# Changing a minibinder one variant at a time: carbamoyl-phosphate synthase

The surface in this study was a patch of a Bacillota glutamine-hydrolyzing carbamoyl-phosphate synthase where two stretches of loop lie beside a helix. The binder was a 66-residue miniprotein with two helices and an N-terminal loop.

Target sequence: MKRYLILEDGSIYEGEGFGADCESSGEVVFTTGMTGYQEAITDQSYADQILVFTNPLIGNYGITLADYESLEPQIKGVVCHQVARHPDNWRMQTTLPKFLERLNIPGLQGIDTRELVKKLRIHGTLKGKITDSKENAVKIAQELKEKILLKV

Starting binder sequence: QPPKHIDPEDLGFNYIMIQIYLRKLRRALRNAGSPAGRARVRETRRKLRSYIAGFIIAARAVLAAQ

Computed backbone of the complex, before any changes:
């Protein structure tokens, strides 16, 4: 299923949806890739944010109990280049797509994350919306700009 | 026989959520001396029961599929 990330600057990123079948919005931030994806999505410092992964592939080990400090994710979405839908880890409890689906968190794969991160570095962060249609992208970008943004 | 809308794949999901909420419950109980702490215990227990119920439902679906 096609899915889009629309940024407040009017940029549109098209990819394939995973996780929950819902729309979500928030500040778009990226991770440096020093932290595993399960640790990142459960990191409470990313609460209410759409998290972009720089790793070429995430979800390759599923979701496991090996991270005893994992908390319930508070993120608004996940954006990546590729997500593993059938991970090769017999110890996993569930997959990353299923975990996000049950927690009502949308995902978007197939994104040129290097290009997106370059943009985010220039602007710091940008507000964005994960949505299933680009038809209203101009209106969506305008609505994102109109929200109060506290940053320097 | 479970209804078809019961998803056996939720076994793993509910299992990991149970473990998360057991840790949260242990933490909340250590801080249960205040009204806010007691409220956190009640909410954590409520969510834990929900995930346990979901685990049982998923387990029944798995057993019925065999």
């Amino acid at each position: 299923m096609k899915r889009y990330l629309i940024l407040e600057d009017g940029s549109i990123y098209e990819g394939e949806g995973f996780g929950a079948d819902c729309e979500s919005s928030g500040e778009v931030v990226f991770t440096t890739g020093m932290t595993g994806y399960q640790e990142a999505i459960t990191d409470q410092s990313y609460a209410d944010q759409i998290l972009v992964f720089t790793n070429p592939l995430i979800g390759n080990y599923g979701i496991t109990l090996a991270d005893y400090e994992s908390l319930e994710p508070q993120i608004k979405g996940v954006v990546c280049h590729q997500v593993a839908r059938h991970p090769d880890n017999w110890r996993m409890q569930t997959t990353l797509p299923k975990f996000l689906e049950r927690l009502n968190i949308p995902g978007l794969q197939g994104i040129d994350t290097r290009e997106l991160v370059k943009k985010l570095r220039i602007h710091g962060t940008l507000k964005g919306k994960i949505t299933d249609s680009k038809e209203n992208a101009v209106k969506i970008a305008q609505e994102l700009k109109e929200k109060i943004l506290l940053k320097v | 026989q479970p209804p078809k809308h019961i998803d056996p794949e939720d076994l793993g999901f509910n299992y990991i959520m149970i473990q998360i909420y057991l840790r949260k419950l242990r933490r909340a109980l250590r801080n249960a001396g205040s009204p806010a702490g007691r409220a956190r215990v009640r909410e954590t227990r409520r969510k834990l029961r929900s995930y346990i119920a979901g685990f049982i439902i998923a387990a029944r679906a798995v057993l019925a599929a065999q």

All structures, and the effect of every sequence change, were computed rather than measured. A script chose the substitutions, and each variant was built from the best design so far and compared with it. The starting design could not be placed on the target with confidence. Substitutions always refer to the binder.

## 1. F13W/I16Y

The F13W/I16Y variant ranked lower than the starting design and was dropped. Both substitutions enlarged side chains in the binder's first helix, replacing Phe13 with a two-ring indole and the aliphatic Ile16 with a phenol. Large aromatic groups can bury a good deal of surface, but only where there is room for them. Neither design had a reliable pose, so there were no contacts to explain the decline.

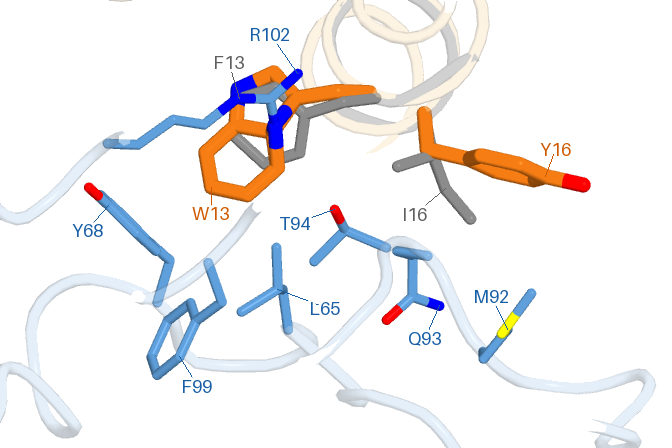
F13W/I16Y near target Leu65, Tyr68, Phe99 and Arg102, with the old binder laid onto the new pose, old side chains gray, new ones orange and target residues blue. Throughout, dashed lines are the polar contacts of just the one model drawn; the description keeps to bonds found in a majority of the models.

## 2. I16T/Y51F

Computed binding went down with I16T/Y51F, and the starting design was kept. Threonine retained the branched shape of Ile16 but was smaller and more polar, while phenylalanine removed the hydroxyl from Tyr51 in the second helix. The variant thus gave up nonpolar bulk at one position and a hydrogen-bonding group at the other. With its placement still uncertain, neither loss could be singled out.

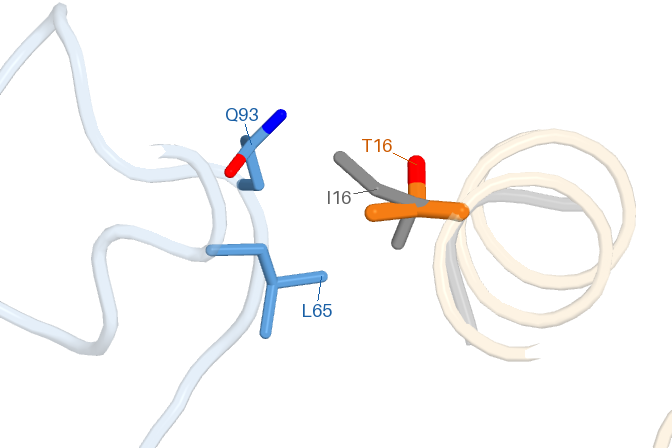
I16T beside target Leu65 and Gln93, with the old binder superimposed on the new pose.

## 3. G12H/M17R/Q19M

The triple substitution G12H/M17R/Q19M was predicted to be deleterious and was discarded. Within the first helix, it added a ring where Gly12 had no side chain, put a positive charge in place of Met17, and exchanged the amide of Gln19 for a nonpolar thioether. These were substantial changes in chemistry, but no dependable interface emerged against which to interpret them.

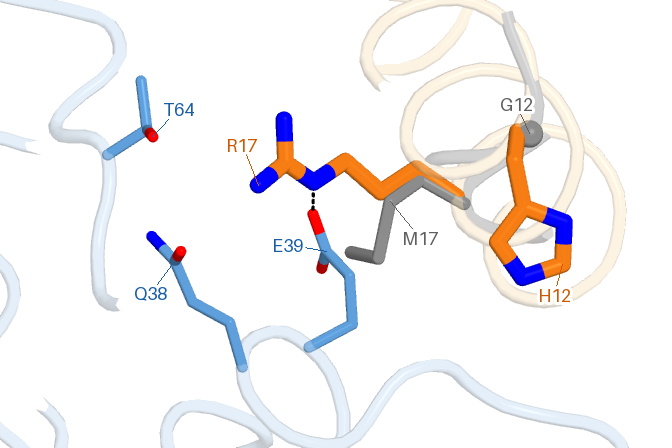
M17R and G12H with target Gln38, Glu39 and Thr64, the old binder overlaid on the new pose.

## 4. H5N

On its own, H5N was predicted to be neutral, so it was not adopted. It replaced the imidazole of His5, in the binder's N-terminal loop, with a smaller polar amide. The binder's position on the target was as unsettled afterward as before.

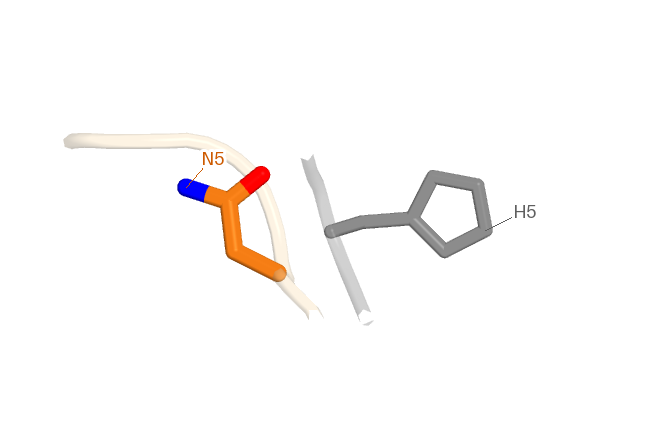
H5N, with no target residue close enough to be drawn.

## 5. H5N/K24D/E43R

H5N/K24D/E43R ranked about level with the starting design, which stayed in place. Besides the loop substitution, it reversed a charge in each helix, from positive to negative at position 24 and from negative to positive at position 43. Charge reversals can matter greatly opposite a charged partner, but this combination produced no trustworthy pose.

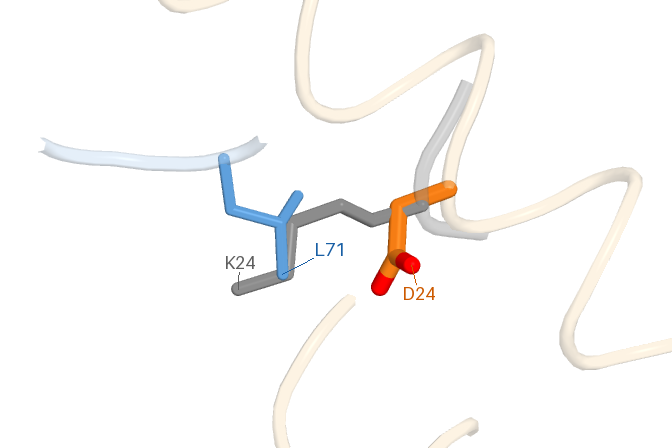
K24D shown with target Leu71.

## 6. P35A

Computed binding was essentially unchanged by P35A, and the substitution was left behind. Pro35 lay at the beginning of the second helix. Proline is usually tolerated in a helix's first turn, so alanine offers little obvious structural advantage there. The model again gave no firm placement.

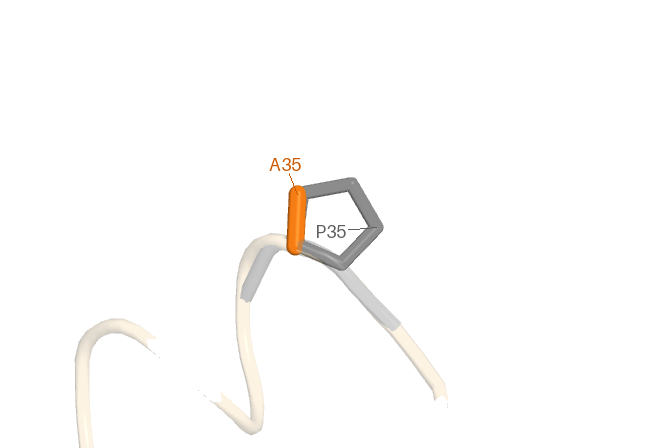
P35A, with the old binder laid onto the new pose and no target residue near enough to show.

## 7. D10Y/F13Y

The D10Y/F13Y variant ranked worse and was not retained. In the first helix, Asp10 lost its negative charge to a bulky ring, and Phe13 gained a hydroxyl. Either change could be costly, by removing an ionic partner or by burying a polar group, but without a credible pose both explanations were speculative.

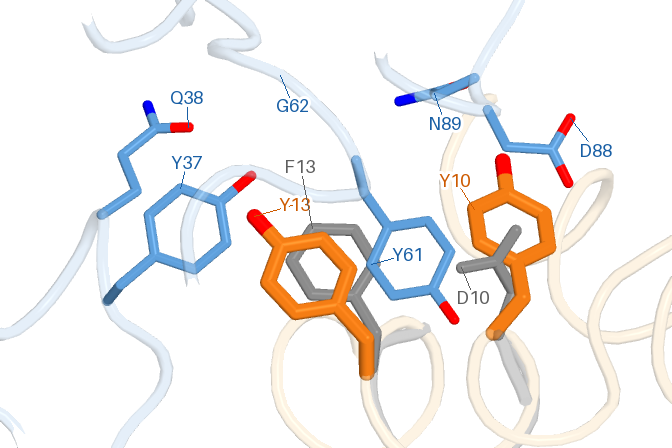
F13Y and D10Y near target Tyr37, Gln38, Tyr61 and Asp88, with the old binder superimposed on the new pose.

## 8. D10T/M17F

With D10T/M17F, computed binding fell, leaving the starting design ahead. Threonine removed the charge at position 10, and phenylalanine replaced the flexible Met17 with a rigid ring. The first helix became more hydrophobic without acquiring a defined site on the target, and the cause of the decline remained unclear.

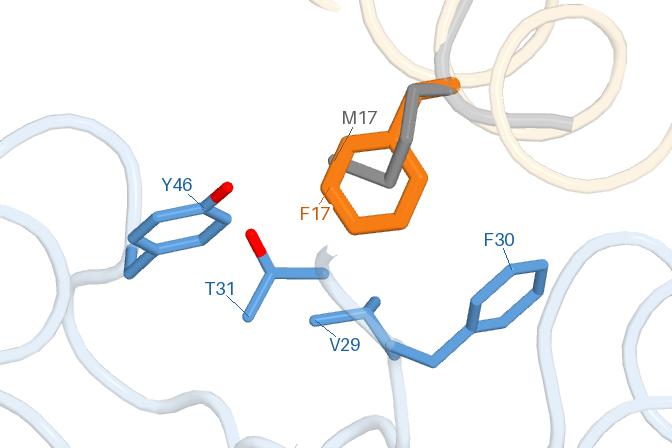
M17F with target Val29, Phe30, Thr31 and Tyr46, the old binder overlaid on the new pose.

## 9. D10L/I16V

D10L/I16V ranked below the starting design and was set aside. Leucine made position 10 nonpolar, while valine shortened Ile16 by one carbon and kept its branch next to the backbone. The pose stayed unresolved. Every variant lacking Asp10 had now ranked lower, although each had carried a second substitution that might have been responsible.

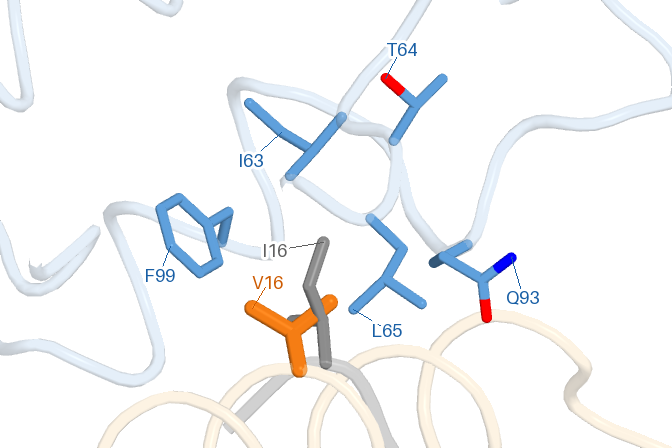
I16V among target Ile63, Thr64, Leu65, Gln93 and Phe99.

## 10. I16L/K24D

The I16L/K24D variant ranked far higher and became the best design so far. Where there had been no reliable contacts, the first helix now had a defined place on the target. Binder Leu16 nestled among target Ile63, Leu65, Tyr68, Gln93 and Phe99, a largely hydrophobic cluster. Two turns along the helix, binder Asp24 rested against target Leu71.

Leucine and isoleucine have the same composition, but leucine branches one carbon farther from the backbone and is more favorable in a helix. Its shape may have suited this cluster better than isoleucine, valine, threonine or tyrosine had. K24D had already appeared in the neutral variant 5, which pointed toward Leu16 as the important change. However, I16L was never tested alone, and the two substitutions may have acted together. Both were carried forward.

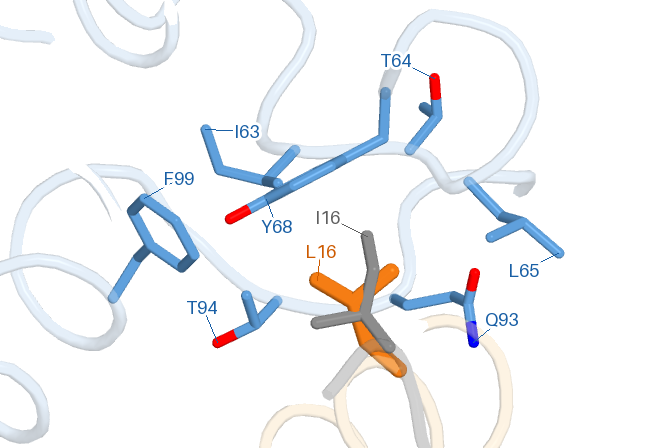
I16L surrounded by target Ile63, Leu65, Tyr68, Gln93 and Phe99.

## 11. A59R

A59R was predicted to be beneficial and was added to the best design so far. Position 59, late in the second helix, made no consistent contact with the target as either alanine or arginine. The differences appeared in the first helix, where binder Arg23 gained a hydrogen bond to the backbone of target Ser70 and binder Gln19 lost one to target Gln93. A small adjustment of the pose could have produced this exchange, but the contacts did not reveal why arginine helped.

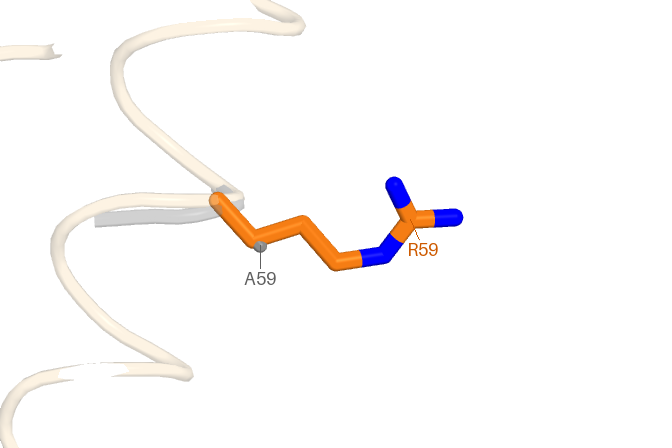
A59R, with no target residue within drawing distance.

## 12. H5N/A61V

The modelled interface improved with H5N/A61V, and both substitutions were kept. Binder His5 had only grazed target Arg102, whereas Asn5 formed a backbone hydrogen bond with target Lys98. Nearby residues also engaged the target: binder Pro3 lay against Arg102, binder Lys4 made a backbone hydrogen bond with that same arginine, and binder Glu9 made one with target Thr94. Position 61, in the second helix, had no lasting target contact before or after.

The new contacts suggested that the N-terminal loop had settled against the target's helix. H5N had been neutral in the starting design, so it may have needed an already docked binder to be useful, although a contribution from Val61 could not be excluded.

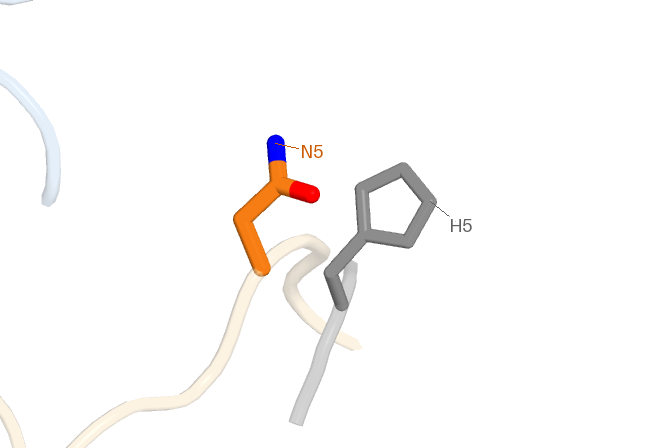
H5N in a close-up with no target residue near enough to be included.

## 13. I6T/L16I/K47V

Computed binding dropped sharply with I6T/L16I/K47V, and the variant was rejected. It no longer had a dependable pose. Before the change, binder Ile6 had lightly brushed target Arg102, binder Leu16 had fitted against target Leu65, Tyr68, Gln93 and Phe99, and binder Lys47 had formed a salt bridge with target Glu72.

The return to isoleucine plausibly spoiled the fit in the hydrophobic cluster, in keeping with the earlier Ile16 designs. Valine at position 47, however, could not maintain the salt bridge, and threonine made the loop more polar. The loss could not be divided among the three.

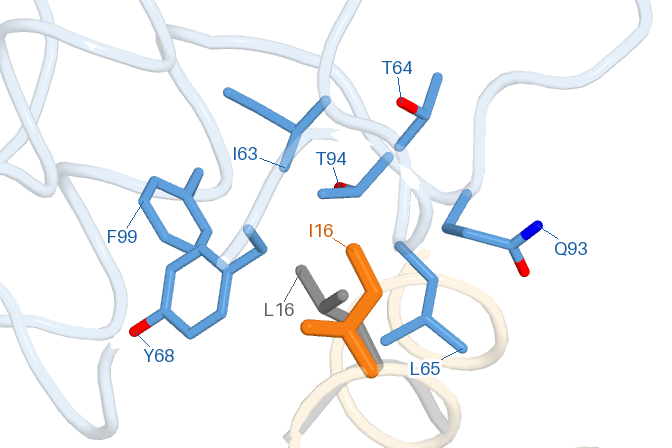
L16I with target Leu65, Tyr68, Gln93, Phe99 and neighboring residues.

## 14. Y21E/R23M/D24I

Y21E/R23M/D24I ranked far worse, leaving variant 12 as the best design so far. Binder Tyr21 had lain against target Leu71 and Glu72 and hydrogen-bonded to the latter. Binder Arg23 had made a hydrogen bond to the backbone of target Tyr68, and binder Asp24 had contacted target Leu71. After the substitutions, the binder could no longer be positioned with confidence.

Glutamate at position 21 removed a ring and would have brought a negative charge toward Glu72, while methionine lacked arginine's hydrogen-bond donors. Isoleucine might have seemed a natural partner for Leu71, but any benefit it offered was hidden by the combined effect.

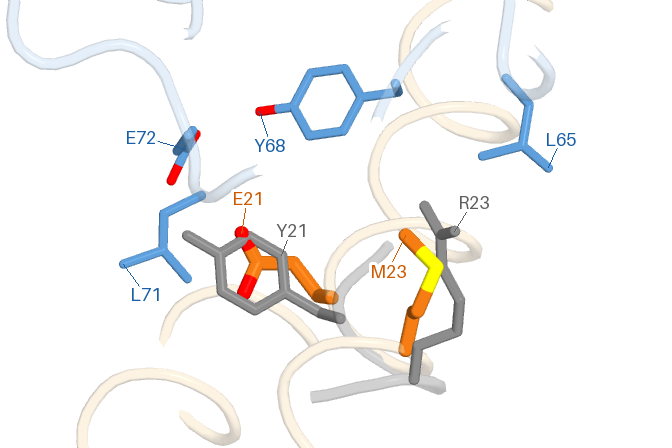
Y21E and R23M opposite target Leu65, Tyr68, Leu71 and Glu72.

## 15. D10Y

The single substitution D10Y made the modelled interface deteriorate severely, and Asp10 was retained. This binder aspartate had packed against target Lys98 and formed salt bridges with both Lys98 and Arg102. With tyrosine in its place, the well-defined pose disappeared.

Here the effect belonged to one position. Lys98 and Arg102 lie a turn apart on the target's helix, so a small carboxylate could reach both, whereas tyrosine was uncharged and much bulkier. A need for negative charge would also fit the lower ranks of the earlier Tyr10, Thr10 and Leu10 variants.

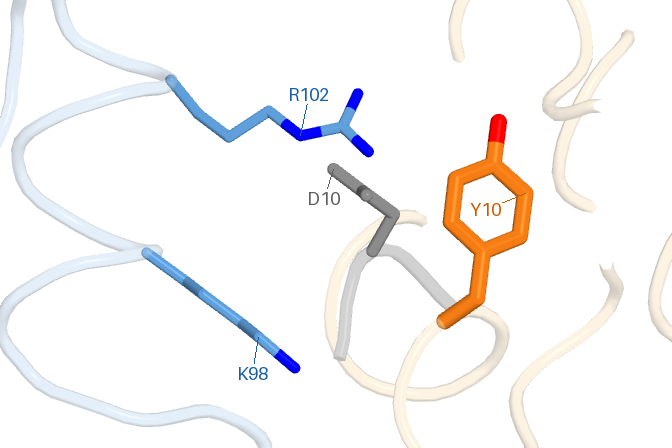
D10Y next to target Lys98 and Arg102.

## 16. E43R/T44S/S50R

E43R/T44S/S50R ranked higher, and all three substitutions were adopted. None of the original residues, all in the second helix, had made consistent contact with the target. Afterward, binder Arg43 just reached target Leu71 and binder Arg50 skimmed target Arg102, while Ser44 still had no regular partner.

Such light contacts did not explain the gain. The added positive charge may have complemented the acidic target loop bearing Glu69 and Glu72, but neither new arginine formed a salt bridge, and no substitution was tested separately.

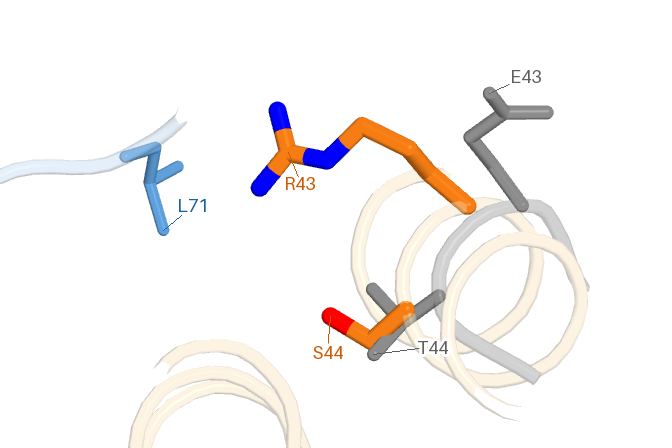
E43R and T44S shown with target Leu71.

## The final design and what the target favors

Variant 16 was the best design overall. It carried H5N/I16L/K24D/E43R/T44S/S50R/A59R/A61V, ranked far above the start, and had a confidently predicted interface.

Final binder sequence: QPPKNIDPEDLGFNYLMIQIYLRDLRRALRNAGSPAGRARVRRSRRKLRRYIAGFIIARRVVLAAQ

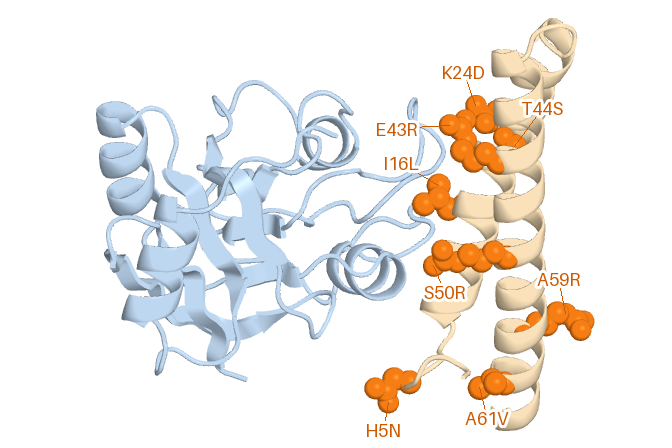
The whole final complex, with the target pale blue, the binder pale orange and side chains that differ from the start as orange spheres.

The predictions favored a hydrophobic center on the binder's first helix. Leu16 sat against target Leu65, Tyr68, Gln93 and Phe99, flanked by binder Phe13 against target Thr94, Phe99, Arg102 and Leu103, and by binder Ile20 against target Tyr68 and Leu71. Leucine was the only residue at position 16 seen in a confident pose.

On one side of this center, the models favored acidic side chains facing the target's basic helix. Binder Asp10 paired with target Lys98 and Arg102, and binder Asp7 with Lys98. Binder Glu9 hydrogen-bonded to target Thr95, and the N-terminal loop added backbone hydrogen bonds through Lys4 and Asn5.

On the other side, they favored hydrogen-bond donors and positive charge. Target Glu72 received hydrogen bonds from binder Tyr21 and Tyr51 and a salt bridge from binder Lys47, while binder Arg23 bonded to the backbone of target Tyr68 and Ser70. Binder Tyr21 and Asp24 also covered target Leu71.

The clearest change to avoid, by prediction, was replacing Asp10 with a bulky neutral residue. Branching next to the backbone at position 16, and removal of the donors at positions 21, 23 and 47, also appeared unfavorable, though that evidence came from combined substitutions.